# Shaping a helical minibinder against a bacterial DUF4325 protein

The target is a bacterial DUF4325 domain-containing protein: MSYTIDLELYRTKGAKIFTGRDRGREVRIACKIDSVAEQYDKIDIIIPSDLFSINPSFFEELFINVVKKYKEDKFYEKFNFMNKGEYPYEKPLKEAIKRILRENTALD

The starting design is a 65-residue minibinder: NEERFRRYRRAYEEFERKLMSGEFKNAEEALRAMQEIQRKYGFELDEDEKQDIRDVFEAYKKLNQ

The two are predicted to dock like this:
Amino acid sequence: MSYTIDLELYRTKGAKIFTGRDRGREVRIACKIDSVAEQYDKIDIIIPSDLFSINPSFFEELFINVVKKYKEDKFYEKFNFMNKGEYPYEKPLKEAIKRILRENTALD
Amino acid sequence: NEERFRRYRRAYEEFERKLMSGEFKNAEEALRAMQEIQRKYGFELDEDEKQDIRDVFEAYKKLNQ
Repeated sequence: MSYTIDLELYRTKGAKIFTGRDRGREVRIACKIDSVAEQYDKIDIIIPSDLFSINPSFFEELFINVVKKYKEDKFYEKFNFMNKGEYPYEKPLKEAIKRILRENTALD
Repeated sequence: NEERFRRYRRAYEEFERKLMSGEFKNAEEALRAMQEIQRKYGFELDEDEKQDIRDVFEAYKKLNQ
């Protein structure tokens, strides 16, 4: 059983950019991604066709809880990304996951 | 809450309008403009978010080459 989160529903009509921690947090709360991930084995994330940027800070806040809970491999098993366009979302997503899972050395 | 998120949304919409109008000559101008917008709406960017804004400008520039 899968569930669909369509990012088109979470942007101002015509907006081409998803950026900012506050925006990522807003979308995380609005789409209920944390509870949806507990209820469904597969979550389809739809990336709108006309974006030219999704920044790592946005993905970081959107996915922070599910990435911490499931870790990288399980996260990718649960979350299927359906890109309607050509924006290369994989790089900023990988960076966001790396930031979420980063273990700081004990240097500060 | 919804009112706080609405203010954040307006700030990013204002920034995007300025970017798409071709107003900025370089990434630092885009960052400076976003920082002024953030001050207007009462919040700050961290260093990762500042770099994200520079990257947004560079993406815009490549799209318009």

The site on the target has a hydrophobic patch at Ile17 and Phe52, a polar stretch around Asn55 and Ser57, and a charged surface made of Arg21, Asp22, Arg23, Glu26 and Arg99. The binder meets it with helices 1 and 3 and the loop leading into helix 3.

All structures here are models, and whether a change strengthens, weakens or maintains binding is computed, not measured. Each step starts from the best sequence so far, the working design, and is compared with it.

## Helix 2 and the charged surface

The first step puts leucine in place of the binder's Gln35, and predicted affinity stays about level. Neither side chain at this helix 2 position makes a lasting contact with the target. Elsewhere, binder Arg4 gains a salt bridge to target Asp22, while binder Ala59 leaves target Phe52. The change is not kept.

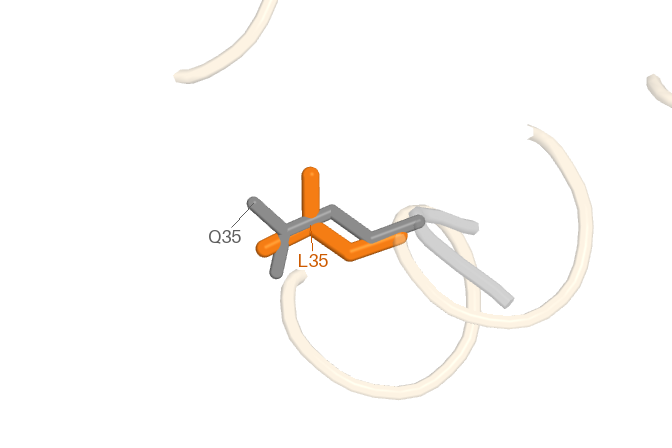
Leucine in place of binder Gln35, with the old side chain gray and the new one orange; target residues, blue in close-ups, are too distant to appear here. Here and below, any dashes link polar atoms that lie close in one sampled model; a bond that most other predictions lack is treated as absent in the text.

Next, helix 1 takes asparagine in place of Tyr8 and tyrosine in place of both Arg9 and Glu13. The variant comes out behind in the prediction. Binder Asn8 hydrogen-bonds to target Glu26, and the new tyrosines reach target Tyr10, Arg11, Arg23 and Ala15. These contacts apparently do not repay what is lost, including the Arg9 salt bridge to target Glu26 and the Glu13 hydrogen bond to target Thr12.

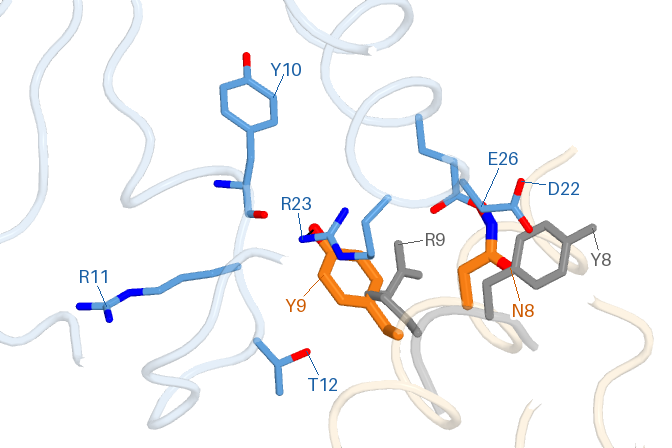
Tyrosine in place of binder Arg9 and asparagine in place of Tyr8, with target Tyr10, Arg11, Thr12, Asp22, Arg23 and Glu26.

With leucine in place of both Phe5 and Asp48 and glycine in place of Asp55, the binder's predicted affinity falls sharply. No reliable bound arrangement emerges, so only the old contacts can be read. Phe5 lay against target Glu26 and Ile29, and Asp48 paired with target Arg21 and Arg99. Leucine cannot form those salt bridges, and glycine may loosen helix 3, but the effects cannot be separated.

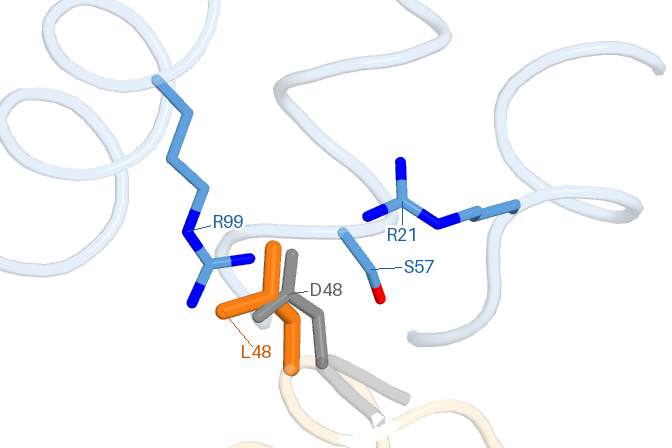
Leucine in place of binder Asp48, with target Arg21, Ser57 and Arg99.

## The hydrophobic patch and the start of helix 1

The binder now receives serine in place of Tyr8, isoleucine in place of Val56 and tryptophan in place of Tyr60. Predicted affinity rises greatly, and this becomes the working design. Where valine touched only target Ile17, the larger Ile56 also reaches target Thr19 and Asn55. Trp60 offers target Phe52 a broader ring. Ser8 stays against target Asp22, which now forms a salt bridge with binder Arg4. Fuller packing along helix 3 is a plausible cause, though no single change can take the credit.

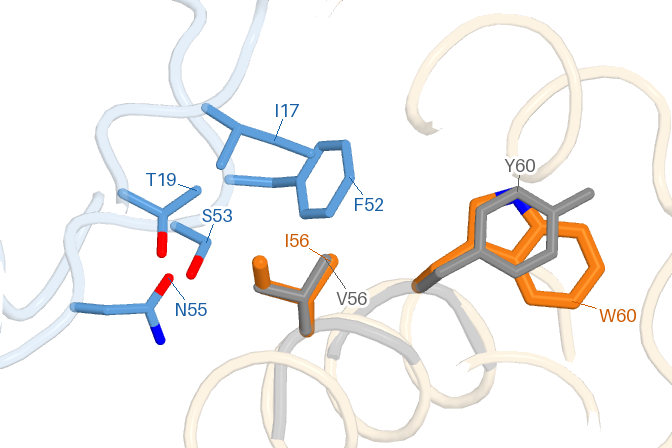
Isoleucine in place of binder Val56 and tryptophan in place of Tyr60, with target Ile17, Thr19, Phe52, Ser53 and Asn55.

Tryptophan in place of the binder's Phe5 is predicted to be damaging. Phenylalanine lies along a target helix, against Asp22, Arg25, Glu26 and Ile29. Tryptophan keeps the others but loses Arg25, suggesting that the bulkier ring fits this surface less well.

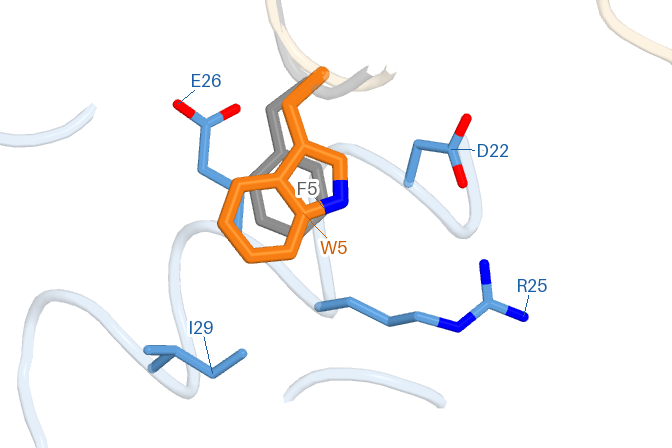
Tryptophan in place of binder Phe5, with target Asp22, Arg25, Glu26 and Ile29.

Giving the binder aspartate in place of Phe5, alanine in place of Glu13 and tyrosine in place of Asp48 is predicted to be tolerated, though the set is not carried forward. Asp5 sits near the like charge of target Glu26, Ala13 lets go of target Thr12, and Tyr48 rests on target Arg99 without the old salt bridges. Removing the repulsion between binder Asp48 and target Glu60 may compensate in part, but the contacts do not really explain the level result.

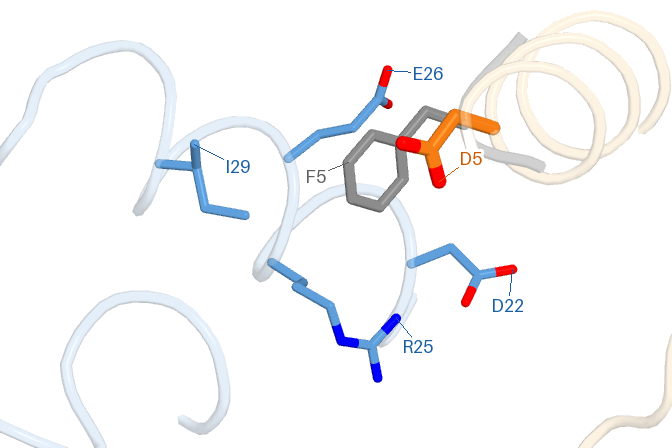
Aspartate in place of binder Phe5, with target Asp22, Arg25, Glu26 and Ile29.

## Helix 3 and the loop before it

Serine in place of the binder's Asp52 comes out far behind in the prediction. Aspartate hydrogen-bonds to both the backbone and the side chain of target Ser57, whereas serine retains only the contact with target Asn55. Since this is a lone change, it points to the carboxylate as an important anchor.

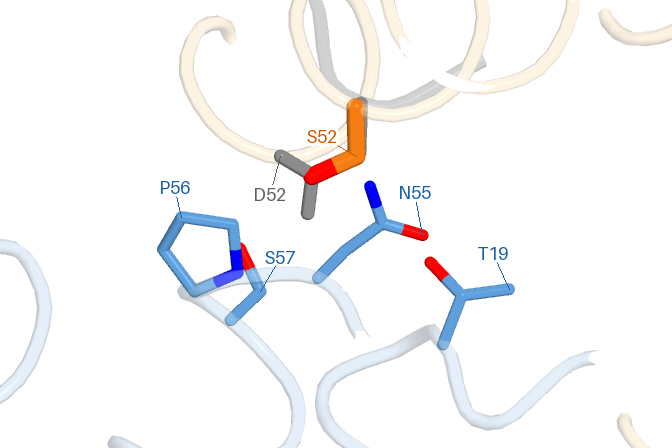
Serine in place of binder Asp52, with target Thr19, Asn55, Pro56 and Ser57.

In the binder's loop, glutamate goes in place of Asp46, and predicted affinity falls. The salt bridge to target Arg21 survives, but the packing against that arginine does not, and binder Arg4, Phe5 and Ser8 no longer lie snugly against target Asp22. The charge is unchanged, so the extra length probably disturbs how the binder sits.

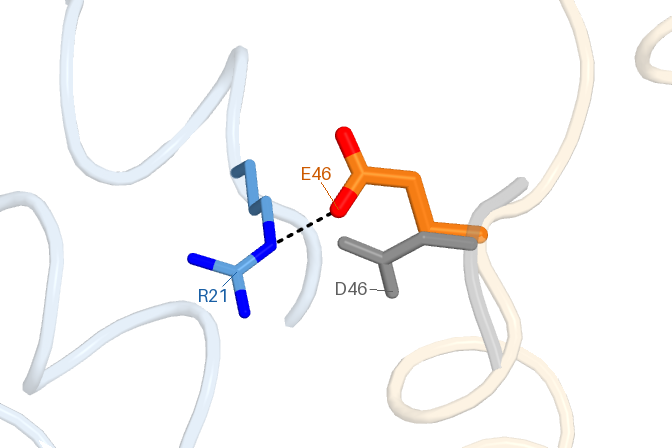
Glutamate in place of binder Asp46, with target Arg21.

Helix 3 then takes serine in place of Asp55 and phenylalanine in place of Leu63, a pair predicted to be damaging. Binder position 55 only grazes target Asn55 before and after, and position 63 stays on target Phe52. The contacts offer no clear reason for the loss.

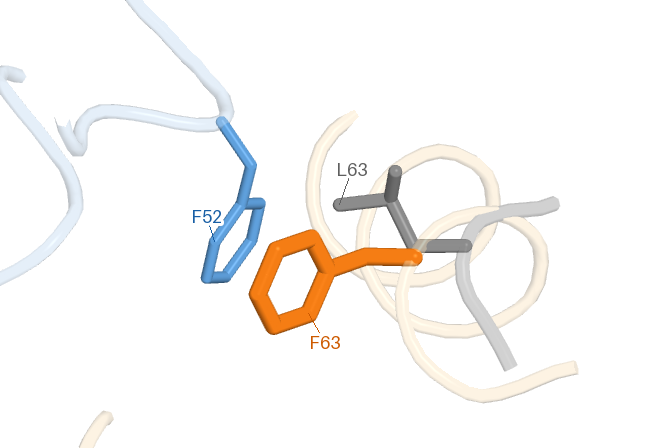
Phenylalanine in place of binder Leu63, with target Phe52.

## The middle of the interface

With glutamate in place of Arg9 and phenylalanine in place of Tyr12 on helix 1, predicted affinity falls steeply. Glu9 touches target Thr12, abandoning target Arg23 and the salt bridge to Glu26. Phe12 holds target Thr19 and Gly20 but also loses Arg23, and binder Phe5 sheds much of its packing. Reversing a charge beside target Glu26 may push helix 1 away, although the missing tyrosine hydroxyl could contribute.

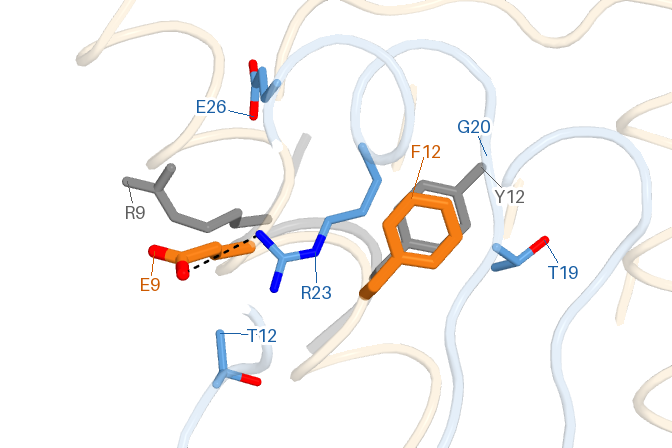
Glutamate in place of binder Arg9 and phenylalanine in place of Tyr12, with target Thr12, Thr19, Gly20, Arg23 and Glu26.

Leucine in place of Glu49 and glutamine in place of Asp52 leave the binder far behind in the prediction, and it cannot be placed on the target with any certainty. Glu49 had hydrogen-bonded to the backbone of target Arg21, and Asp52 to target Ser57. Leucine's side chain cannot accept a hydrogen bond, and losing both charges probably weakens attraction to this arginine-rich surface.

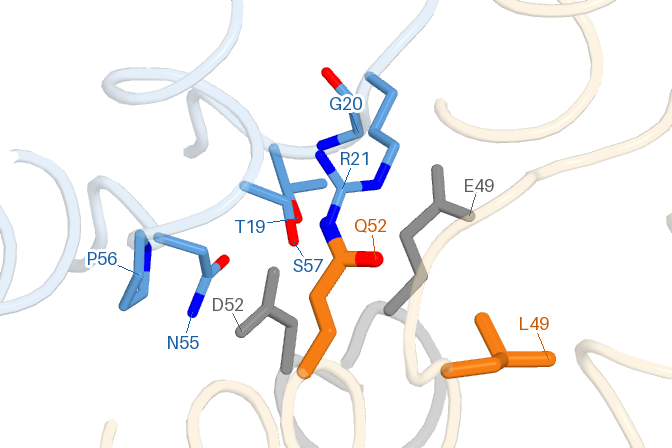
Glutamine in place of binder Asp52 and leucine in place of Glu49, overlaid on the earlier design's pose, with target Thr19, Gly20, Arg21, Asn55, Pro56 and Ser57.

## Around target Ile17 and Phe52

This step gives the binder isoleucine in place of Glu13, arginine in place of Glu16 and valine in place of Ile56. Predicted affinity falls. Ile13 touches target Thr12 without the hydrogen bond. Arg16 keeps target Ala15 but loses Ile17 and the bond to the Lys16 backbone, while Val56 merely brushes the target. Lost polar contacts and looser packing may both play a part.

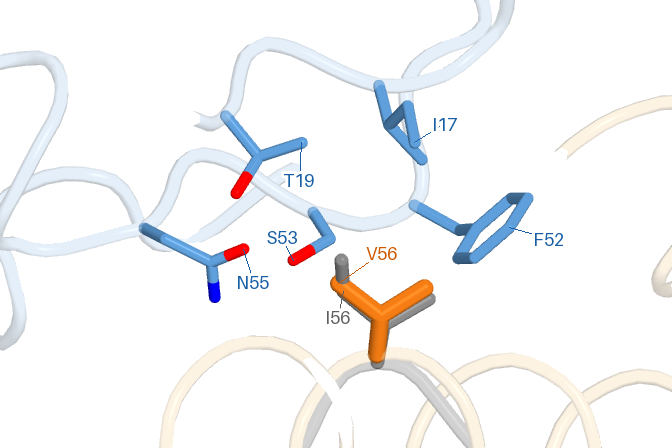
Valine in place of binder Ile56, with target Ile17, Thr19, Phe52, Ser53 and Asn55.

Phenylalanine in place of the binder's Leu63, now alone, is predicted to be tolerated and is not kept. Either hydrophobic side chain rests against target Phe52. The earlier loss therefore seems to come from serine in place of binder Asp55, by itself or in combination with this change.

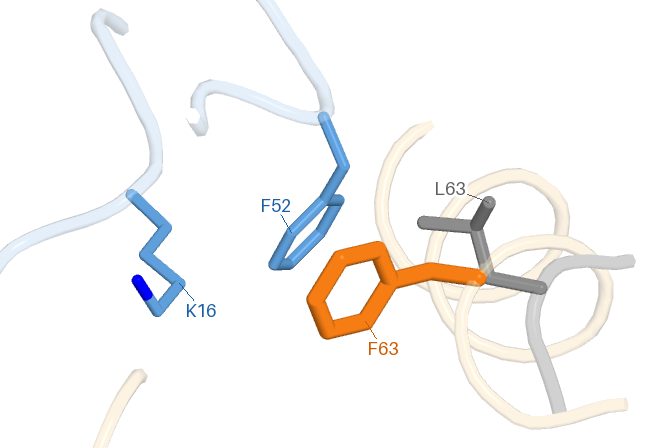
Phenylalanine in place of binder Leu63, with target Lys16 and Phe52.

Asparagine in place of the binder's Tyr12, together with tyrosine in place of Ile56, is predicted to be severely damaging. Asn12 hydrogen-bonds to the backbone of target Thr19 but gives up the ring's packing. Tyr56 keeps target Ile17 and trades Thr19 and Asn55 for Phe52 and Ser53. Binder Phe5, Glu13 and Leu19 also lose contacts, as though shrinking one side chain and enlarging the other reseats the binder.

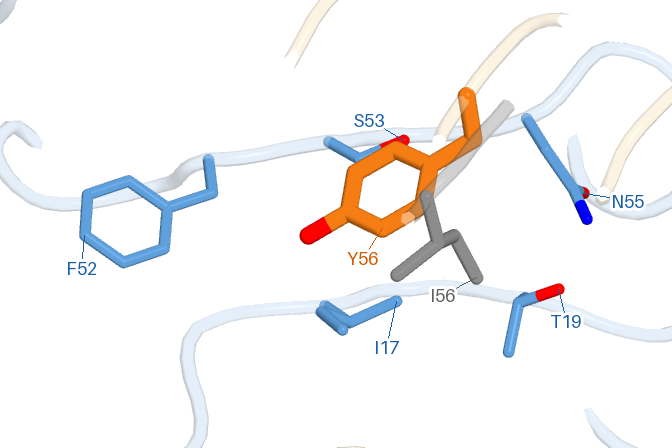
Tyrosine in place of binder Ile56, with target Ile17, Thr19, Phe52, Ser53 and Asn55.

## Around target Ser57 and Asp22

When glutamate goes in place of the binder's Asp52, predicted affinity rises, and the change joins the working design. Glu52 preserves the hydrogen bonds to target Ser57 and the contact with Asn55. It also packs against target Pro56 and Ser57 and forms a salt bridge with Arg99. The extra methylene seems to let the carboxylate reach a new partner without releasing the old one.

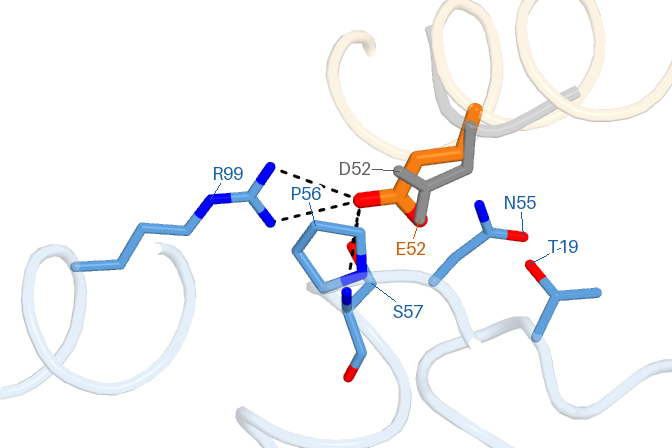
Glutamate in place of binder Asp52, with target Thr19, Asn55, Pro56, Ser57 and Arg99.

A binder with methionine in place of Ala11 and leucine in place of Gln35 comes out ahead in the prediction, and both changes are carried forward. Neither position steadily touches the target, although binder Phe43 now takes over from Ser8 against target Asp22. The benefit may be indirect, perhaps through packing within the binder. Leu35 alone made little difference earlier, which hints at Met11 or the pairing, but that was in a different sequence.

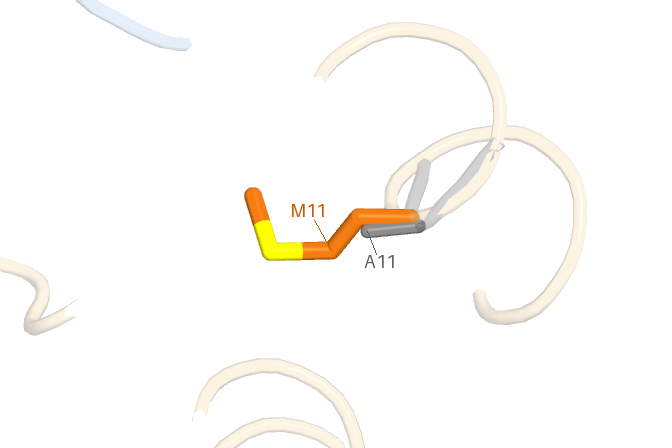
Methionine in place of binder Ala11, with no target residue near enough to draw.

Glutamine in place of the binder's Glu52 makes predicted affinity fall drastically, and the model finds no dependable way to seat the binder. Glutamine has the same reach but no charge, so it cannot form the salt bridge to target Arg99 and should accept hydrogen bonds from target Ser57 less strongly. Together with the serine result, this argues for a carboxylate here.

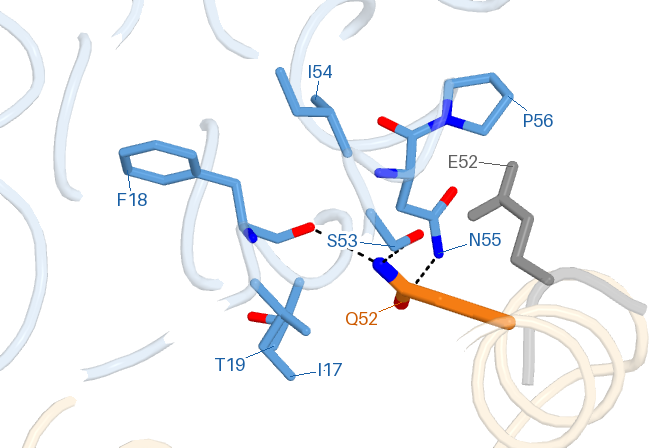
Glutamine in place of binder Glu52, with target residues including Ile17, Thr19, Asn55 and Pro56.

Lysine in place of the binder's Tyr12 comes out behind in the prediction. It still reaches target Thr19 and Arg23 but loses Gly20. A flexible chain probably covers this stretch less well than a flat ring, and its positive charge may be unwelcome near the arginine.

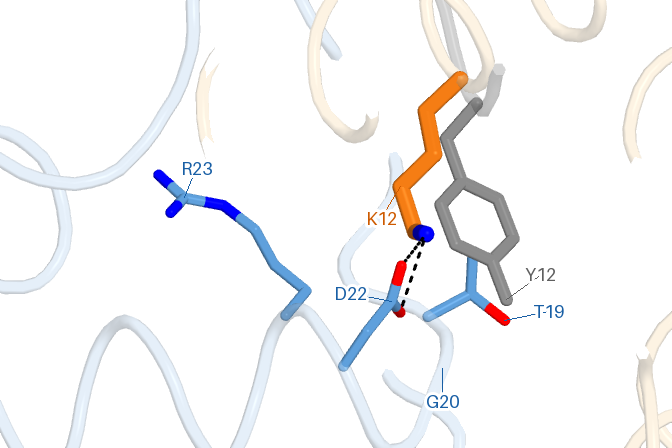
Lysine in place of binder Tyr12, with target Thr19, Gly20, Asp22 and Arg23.

## The whole interface

The best design overall has this sequence: NEERFRRSRRMYEEFERKLMSGEFKNAEEALRAMLEIQRKYGFELDEDEKQEIRDIFEAWKKLNQ

It differs from the start by Ser8, Met11, Leu35, Glu52, Ile56 and Trp60. It comes out far ahead of the starting design in the prediction, with a confidently modelled interface.

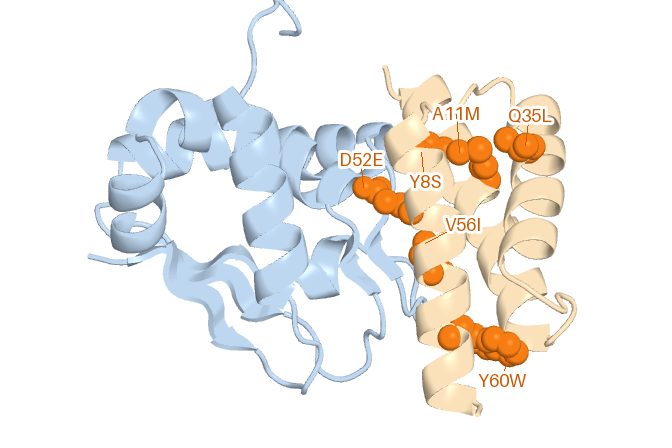
The final complex, with the target pale blue, the binder pale orange and the side chains that differ from the start as orange spheres.

The predictions most clearly favor an acid at binder position 52, preferably glutamate, which links target Ser57 and Arg99. At the hydrophobic patch they favor Ile56 against target Ile17 and Trp60 against target Phe52, though these arrived together with Ser8. Binder Leu19, Met20, Ala59 and Leu63 complete the cover of Phe52, and position 63 also accepts phenylalanine.

On helix 1, the favored arrangement has Tyr12 lying over target Thr19, Gly20 and Arg23, Arg9 paired with target Glu26, and Glu16 bonded to the backbone of target Lys16. Binder Asp46 and Glu49 hold target Arg21. The evidence for Arg9, Glu16 and Glu49 comes only from combined changes. Binder positions 5, 13 and 48 accept at least one joint replacement, and Met11 with Leu35 appears to help from outside the interface.

In the binder, the predictions argue against serine or glutamine at 52, lysine at 12, tryptophan at 5 and glutamate at 46 and, less directly, against valine or tyrosine at 56 and replacing Asp55. At this interface, a larger side chain seems to pay when it adds contacts while keeping those already made.